The target is the DUF4258 domain-containing protein of Xanthobacter autotrophicus.

Target sequence: MTKGPVRLSRHAEVAAREREIERDWIERGIVAPDWEAADDGDPSLRRVYVAVPERGGRILRVVYREDELGVFVVTVFLDRGARRP

Starting nanobody, numbered sequentially along its chain: QVQLVESGGGLVQAGDSLRVSCAGSGFTFSDYAMGWFRQAPGKEREFVASIYDAGVSFYADSVRGRFTISRDNAESMMYLQMNSLKPEDTAVYYCAAGLLEPSGGGYNVKVYYWGQGTQVTVSS

All structures and binding outcomes here come from prediction, and none has been measured.

## Candidate 1: positions 30 and 53

The binder receives Ser30→Arg in CDR1 and Asp53→Val in CDR2. The starting design, our first reference, has no reliable placement on the target, so neither original residue has known partners. Assuming the binder acquires both mutations, the complex is predicted to be less stable. The candidate also lacks a reliable placement, leaving no contacts to explain the decline.

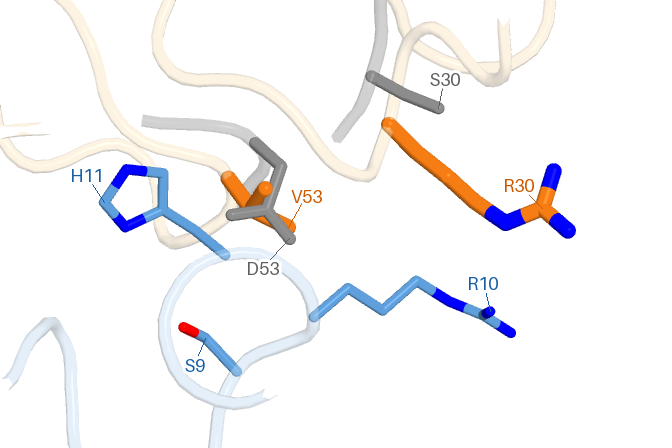
Ser30→Arg and Asp53→Val with target Ser9, Arg10 and His11, showing old side chains in gray, new ones in orange and target residues in blue. Throughout, dashed lines are the polar contacts of just the one model drawn; the text follows the consensus of the predictions, so the two can differ.

## Candidate 2: positions 99 and 101

Leu99→Tyr and Glu101→Ser alter CDR3, again at residues with no assignable contacts. Predicted affinity following these mutations turns out lower. The binding mode is still unresolved, so the effects of adding a ring and removing a charge cannot be interpreted. The starting design remains the reference.

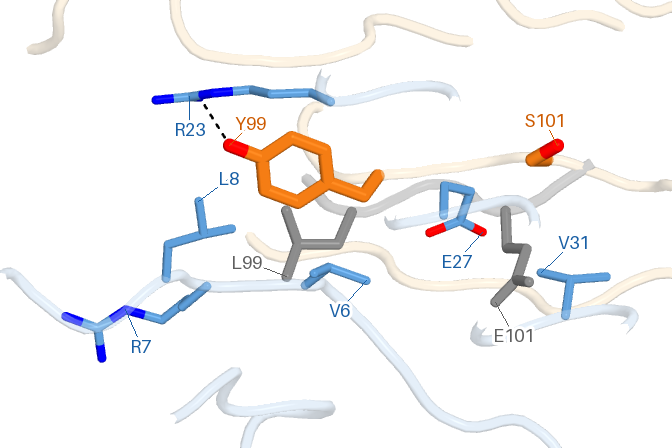
Leu99→Tyr and Glu101→Ser with target Arg7, Arg23 and Glu27, the old binder superimposed on the new pose.

## Candidate 3: positions 103, 105, 108 and 109

CDR3 takes Ser103→Asp, Gly105→Asp, Asn108→Asp and Val109→Thr, all at positions without established partners. The predicted effect is that binding gets stronger, and this candidate becomes the reference.

A defined complex now emerges. Binder Asp103 forms a salt bridge with target Arg61, which Asp105 also grazes. Asp108 hydrogen-bonds through its backbone to target Arg19 and rests against Phe77, while Thr109 has no lasting contact. Added negative charge plausibly suits this arginine-rich surface, although no single mutation can be credited.

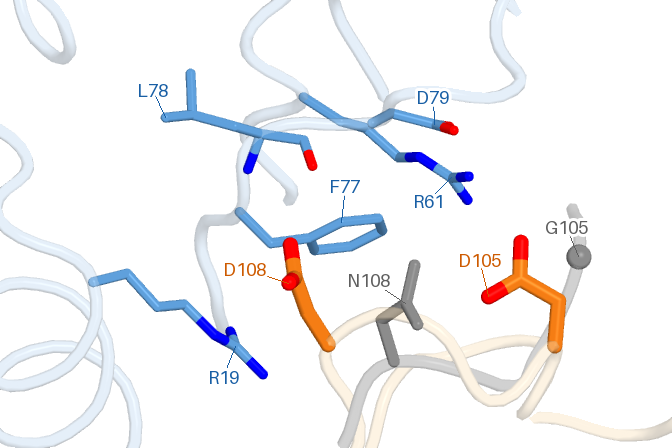
Asn108→Asp and Gly105→Asp with target Arg19, Arg61 and Phe77, the old binder superimposed on the new pose.

## Candidate 4: positions 99 and 109

Leu99→Phe and Thr109→Trp put aromatic rings in CDR3. Leu99 lies along a target helix, against His11, Val14, Ala15 and Glu18, whereas Thr109 has no consistent partner. With these mutations, the complex is expected to be much less stable, and they are dropped. The binder no longer docks convincingly. Either ring may be too bulky for its surroundings.

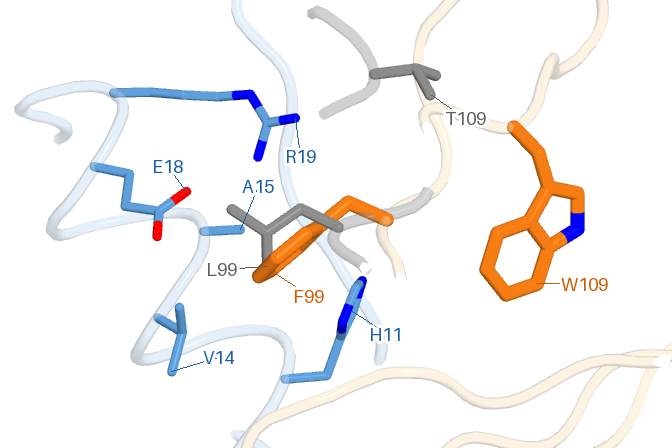
Leu99→Phe and Thr109→Trp with target His11, Val14, Ala15 and Glu18.

## Candidate 5: position 99

Leu99→Lys changes only the leucine that rests on the target helix from His11 to Glu18. Computed affinity following this mutation turns out lower, so leucine stays. The defined pose disappears. Although lysine could in principle pair with target Glu18, the patch around Val14 and Ala15 probably prefers a branched, nonpolar side chain.

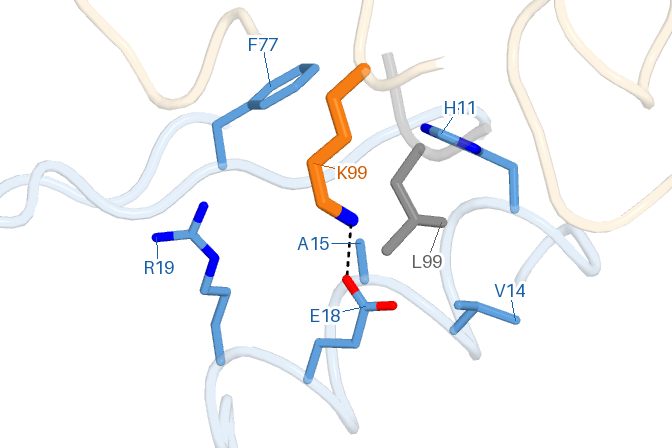
Leu99→Lys with target His11, Val14, Ala15, Glu18 and Arg19.

## Candidate 6: positions 31 and 57

The mutations are Asp31→Pro in CDR1 and Ser57→Lys in CDR2. Asp31 only brushes target Arg10, and Ser57 makes no sustained contact. The modelled effect is that binding gets stronger, and both enter the reference.

The backbone of Pro31 hydrogen-bonds to target His11, while Lys57 stays clear of the target. Proline restricts backbone motion and may hold CDR1 in a useful shape, but an indirect contribution from the lysine cannot be excluded.

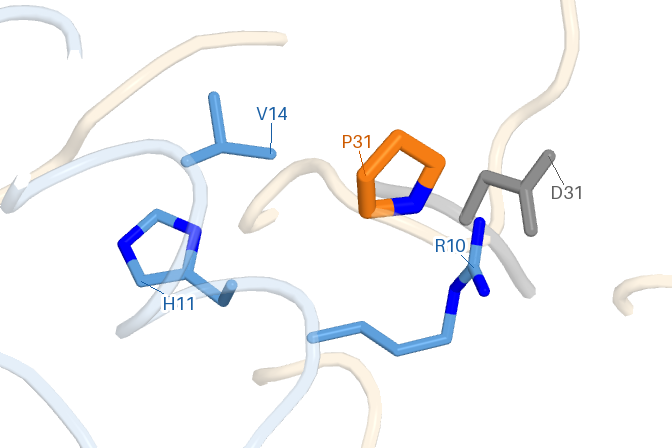
Asp31→Pro with target Arg10, His11 and Val14.

## Candidate 7: position 52

Tyr52→Phe removes the hydroxyl from a CDR2 ring that sits against target His11, Val74 and Thr75. Assuming the binder acquires this mutation, the complex is predicted to be about as stable as before. Phenylalanine keeps the same partners, though binder Asp103 loses its salt bridge to target Arg61. The hydroxyl appears dispensable, but with no gain the reference keeps tyrosine.

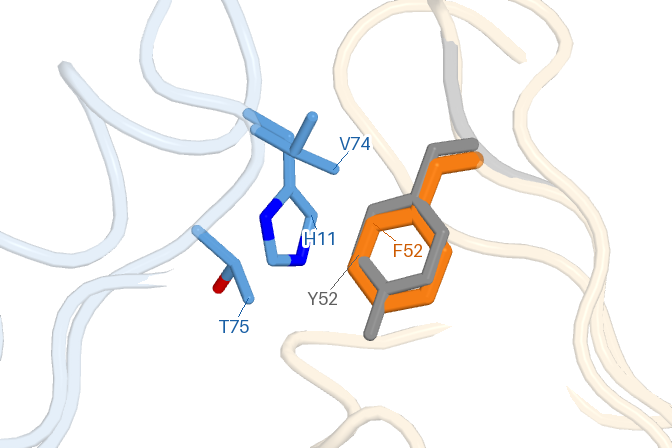
Tyr52→Phe with target His11, Val74 and Thr75.

## Candidate 8: positions 54 and 56

Ala54→Glu and Val56→Thr make CDR2 more polar. Ala54 touches target Phe72, and Val56 touches Leu45 and Val74. Predicted affinity following these mutations turns out higher, and both are carried forward.

Glu54 reaches target Val74 as well as Phe72. Thr56, similar in shape to valine, preserves the packing and adds a hydrogen bond to target Arg65. Together they seem to suit a surface that mixes nonpolar groups with positive charge, even though binder Asp105 now approaches the like-charged target Asp79.

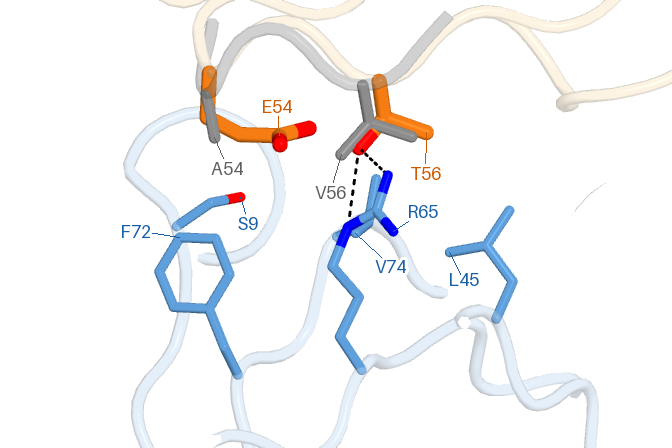
Val56→Thr and Ala54→Glu with target Leu45, Arg65, Phe72 and Val74.

## Candidate 9: position 112

Tyr112→Ala trims a CDR3 residue that makes only glancing contact with target Glu18. The expected effect is that binding gets neither stronger nor weaker, so the reference stands.

Alanine has no steady partner. Elsewhere, binder Glu101 gains hydrogen bonds to target His11 and Thr75, while other contacts lapse, including that of binder Leu99 with His11. These shifts may offset one another, and position 112 appears peripheral.

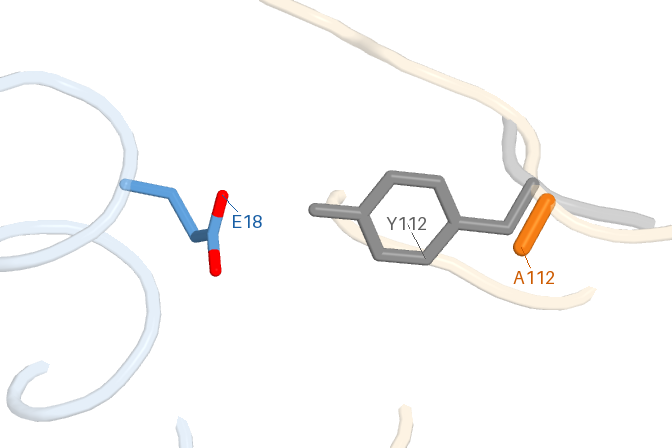
Tyr112→Ala with target Glu18.

## Candidate 10: positions 56, 98, 99 and 112

This candidate combines Thr56→Phe, Gly98→Asn, Leu99→Val and Tyr112→Arg. Thr56 bonds to target Arg65 beside Leu45 and Val74, and Leu99 covers the His11 helix, with a backbone hydrogen bond to Arg19. Gly98 and Tyr112 just reach target His11 and Glu18, respectively.

With all four mutations, the modelled complex is far less stable, and none is kept. No dependable pose remains. Losing the threonine hydroxyl, shortening the leucine or crowding position 98 could each contribute.

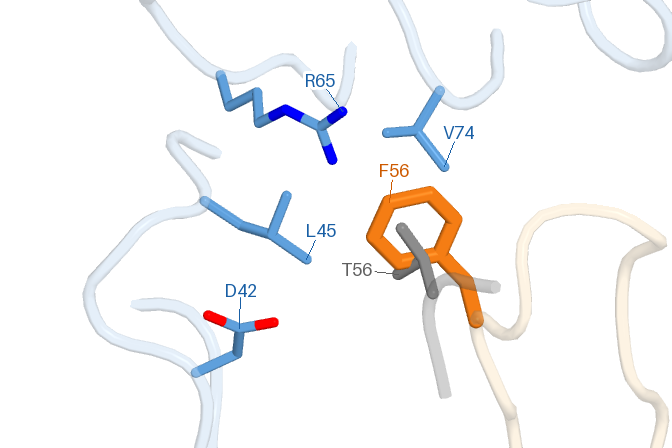
Thr56→Phe with target Asp42, Leu45, Arg65 and Val74.

## Candidate 11: positions 31, 54, 57 and 109

The mutations are Pro31→Asp, Glu54→Asp, Lys57→Ala and Thr109→Asp. In the reference, Pro31 rests on target Arg10 and Val14, and Glu54 on Phe72 and Val74. Lys57 has no partner, and Thr109 skims target Arg19. Computed affinity following these mutations turns out lower, and the reference is unchanged.

Asp31 and Asp54 form salt bridges with target Arg10 and Arg65, respectively, but give up the packing on Val14 and Val74. Ala57 and Asp109 make no lasting contact. Exposed salt bridges compete with water and may not repay the lost packing.

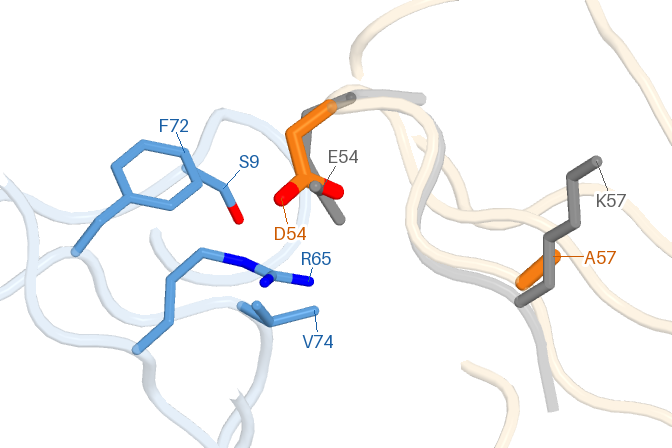
Glu54→Asp and Lys57→Ala with target Ser9, Arg65, Phe72 and Val74.

## Candidate 12: positions 31, 101, 103 and 108

Pro31→Asp is now joined by Glu101→Asp, Asp103→Ser and Asp108→Leu. Pro31 touches target Arg10 and Val14, Glu101 touches Phe77, and Asp103 pairs with Arg47 and Arg61. Asp108 lies on target Phe77 and hydrogen-bonds to Arg19 and the Leu78 backbone. The predicted effect is that binding gets much weaker, so the set is discarded.

Asp31 and Asp101 gain salt bridges to target Arg10 and Arg61, but Ser103 disengages. Leu108 packs against target Phe77 and Asp79 without either hydrogen bond. Removing the polar anchors at 103 and 108 is a plausible cause, though neither change is isolated.

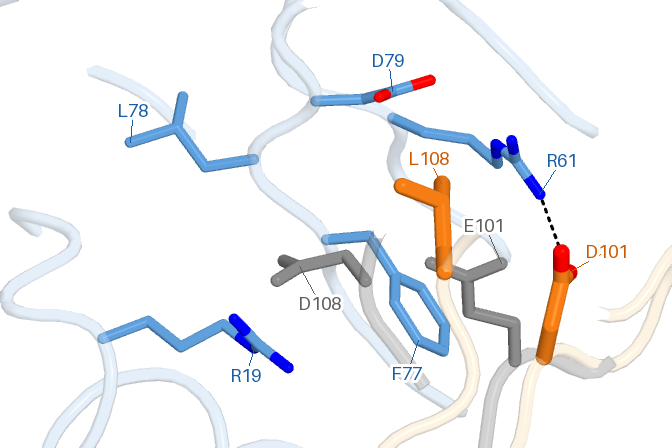
Asp108→Leu and Glu101→Asp with target Arg19, Arg61, Phe77 and Leu78.

## Candidate 13: positions 56, 101, 102 and 103

Here the binder takes Thr56→Trp, Glu101→Phe, Pro102→Ile and Asp103→Gln. Thr56 contacts target Leu45, Arg65 and Val74. Glu101 and Pro102 share target Phe77, with the proline also on Thr75, and Asp103 bridges Arg47 and Arg61.

Assuming these mutations, the complex is expected to be much less stable, and they are set aside. The binder's placement becomes uncertain. Adding bulk while removing acidic groups and a loop-stiffening proline probably spoils both shape and charge complementarity.

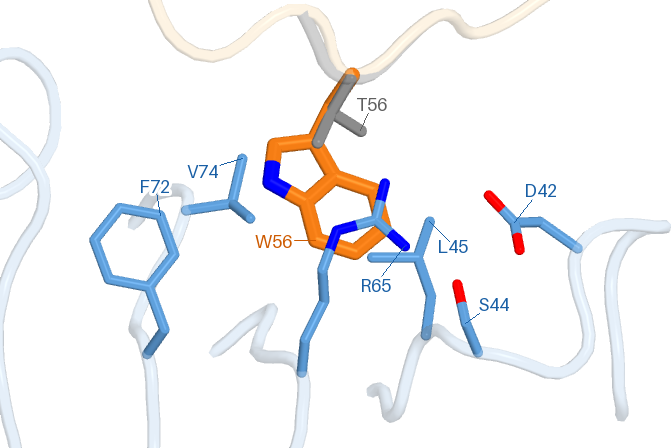
Thr56→Trp with target Leu45, Arg65 and Val74, the variant superimposed on the earlier pose.

## Candidate 14: positions 108 and 112

Asp108→Ser accompanies Tyr112→Leu. Asp108 engages target Arg19, Phe77 and the Leu78 backbone, while Tyr112 is at the margin of Glu18. Predicted affinity following these mutations turns out essentially unchanged, and the reference stands.

Ser108 reproduces the aspartate's contacts, and Leu112 makes none consistently. Position 108 therefore seems to need a small hydrogen-bonding side chain more than a negative charge.

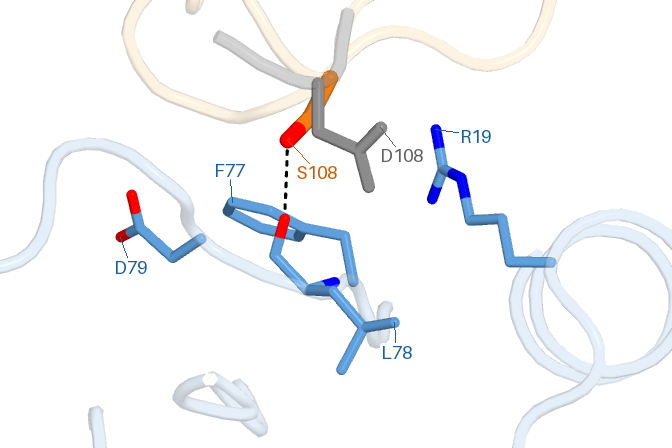
Asp108→Ser with target Arg19, Phe77, Leu78 and Asp79.

## Candidate 15: position 98

Gly98→Leu adds a side chain near the start of CDR3, where glycine scarcely meets target His11. The computed effect is that binding gets much weaker, so glycine is retained.

Leu98 is just as marginal a contact, but its neighbors rearrange. The backbone hydrogen bond of binder Leu99 switches from target Arg19 to His11, and binder Pro102 leaves target Thr75. Glycine probably permits a loop conformation that a larger residue disturbs.

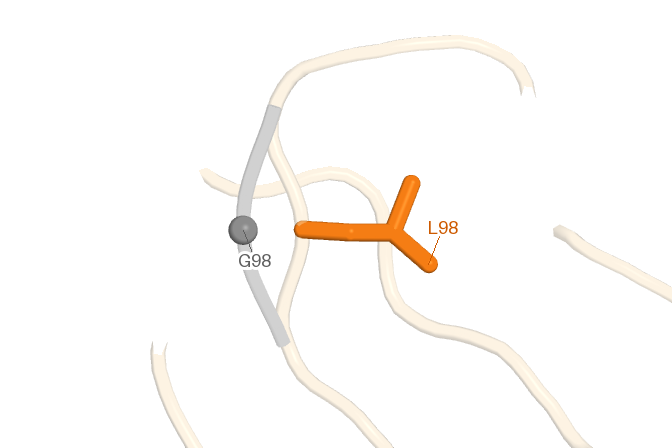
Close-up of Gly98→Leu, with no target residue near enough to be drawn.

## Candidate 16: position 58

Phe58→Lys replaces a CDR2 ring that lies against target Leu45 and Arg47. Assuming the binder acquires this mutation, the complex is predicted to be more stable, and the candidate becomes the reference.

Lys58 forms a salt bridge with target Asp39, despite the nearby positive charge of Arg47. Binder Glu54 gains a salt bridge to target Arg65 and packing on Ser9, and binder Asp53 settles against target Arg10, while Thr56 loses its nonpolar contacts. The gain may reflect this reseating of CDR2 as well as the lysine's own charge pair.

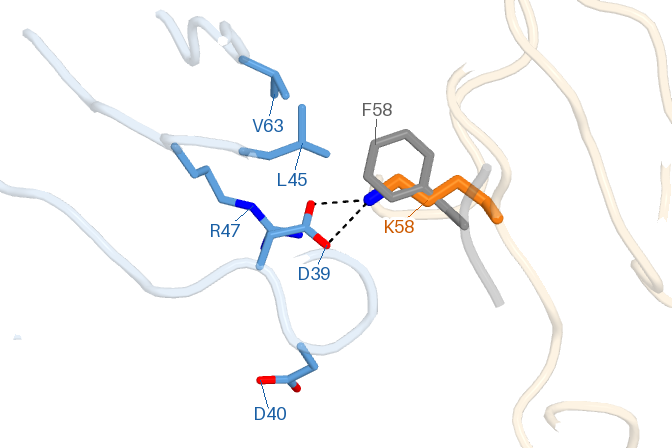
Phe58→Lys with target Asp39, Asp40, Leu45 and Arg47.

## Candidate 17: position 52

Tyr52→Leu removes the ring that spans target His11, Val74 and Thr75. Modelled affinity following this mutation turns out much lower, and tyrosine stays.

Leucine keeps the first two partners but misses Thr75. Binder Pro31 also loses its packing on target Arg10 and Val14. Since phenylalanine is tolerated here, a broad, flat ring seems to be what the site requires, perhaps also supporting nearby contacts.

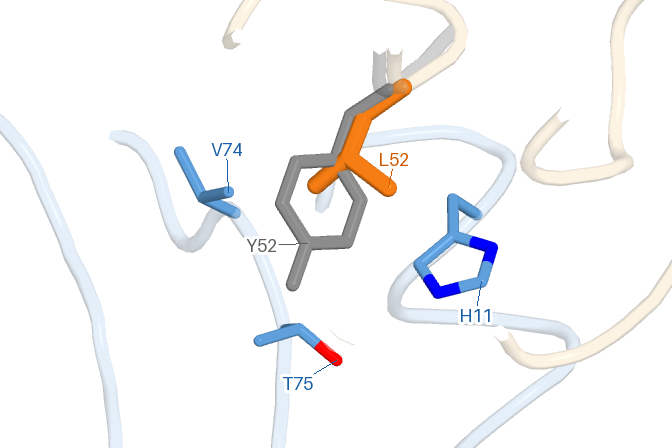
Tyr52→Leu with target His11, Val74 and Thr75.

## Candidate 18: position 100

Leu100→Phe enlarges a CDR3 residue that only grazes target His11. The expected effect is that binding gets neither stronger nor weaker, leaving the reference in place.

Phe100 lightly touches target Arg19 instead. Binder Asp105 gains contacts with target Arg80, while binder Leu99 trades target His11 and Ala15 for Val14. Neither side chain at position 100 engages the target closely, which may explain the tolerance.

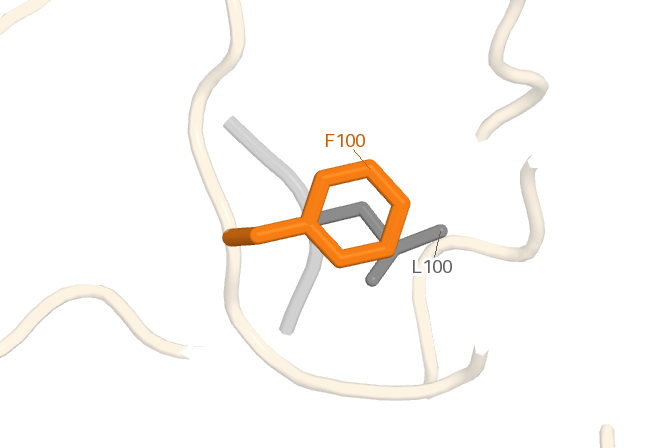
Close-up of Leu100→Phe, with no target residue near enough to be drawn.

## Candidate 19: positions 31 and 53

Pro31→Ile is paired with Asp53→Asn. Pro31 rests on target Arg10 and Val14, while Asp53 packs against Arg10 and His11 and hydrogen-bonds to their backbone. With both mutations, the complex is predicted to be far less stable, and neither is adopted.

No credible pose survives. A carboxylate is well suited to the free backbone NH groups at the start of a helix, and neutral asparagine may fill that role poorly. Losing the rigid proline could also be responsible.

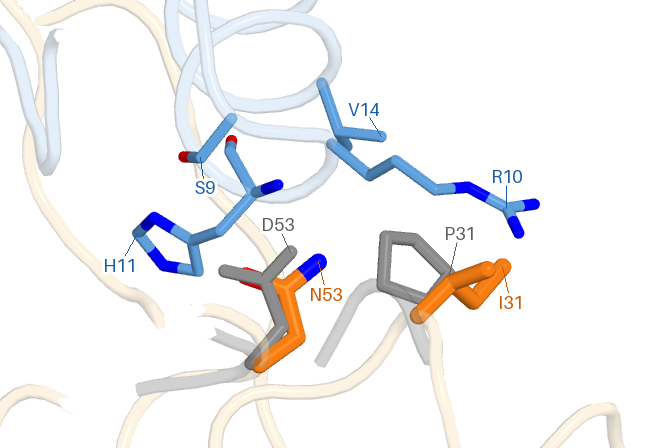
Pro31→Ile and Asp53→Asn with target Arg10, His11 and Val14, the variant superimposed on the earlier pose.

## What the target favors

The best design is candidate 16, which carries Asp31→Pro, Ala54→Glu, Val56→Thr, Ser57→Lys, Phe58→Lys, Ser103→Asp, Gly105→Asp, Asn108→Asp and Val109→Thr. Its predicted binding is far better than that of the start, although the modelled interface is only moderately confident.

Final sequence: QVQLVESGGGLVQAGDSLRVSCAGSGFTFSPYAMGWFRQAPGKEREFVASIYDEGTKKYADSVRGRFTISRDNAESMMYLQMNSLKPEDTAVYYCAAGLLEPDGDGYDTKVYYWGQGTQVTVSS

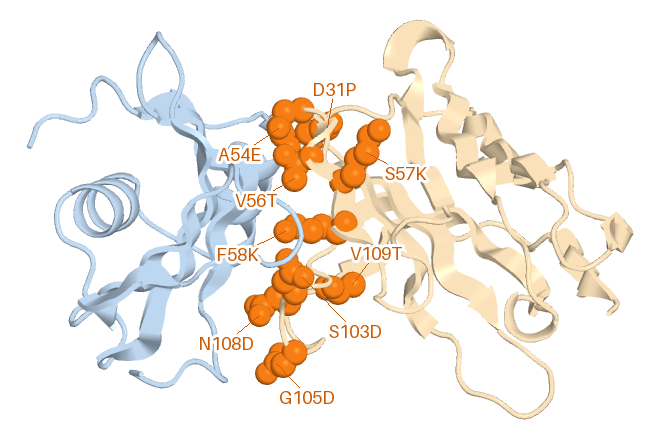
The final complex, with the target in pale blue, the binder in pale orange and side chains that differ from the start as orange spheres.

The predictions favor closely fitted packing around target His11. Single mutations support an aromatic ring at binder position 52, leucine over lysine at 99, and glycine at 98, probably to shape CDR3. Pro31 and Asp53 also meet the start of this target helix, though they are tested only in combinations.

Around that core, the predictions favor polar groups matched to local charge. Binder Glu54 and Thr56 engage target Arg65, Glu101 pairs with target Arg19, and Asp103 pairs with target Arg47. Binder Lys58 supplies a positive partner for target Asp39. A small polar residue suits position 108, beside target Phe77, while positions 100 and 112 tolerate some variation.

The changes to avoid, by these predictions, are removing the ring at 52, adding bulk at 98 and placing lysine at 99. With less certainty, they also disfavor large rings at 56, loss of the acids at 53 and 103, and salt bridges gained at the expense of existing packing.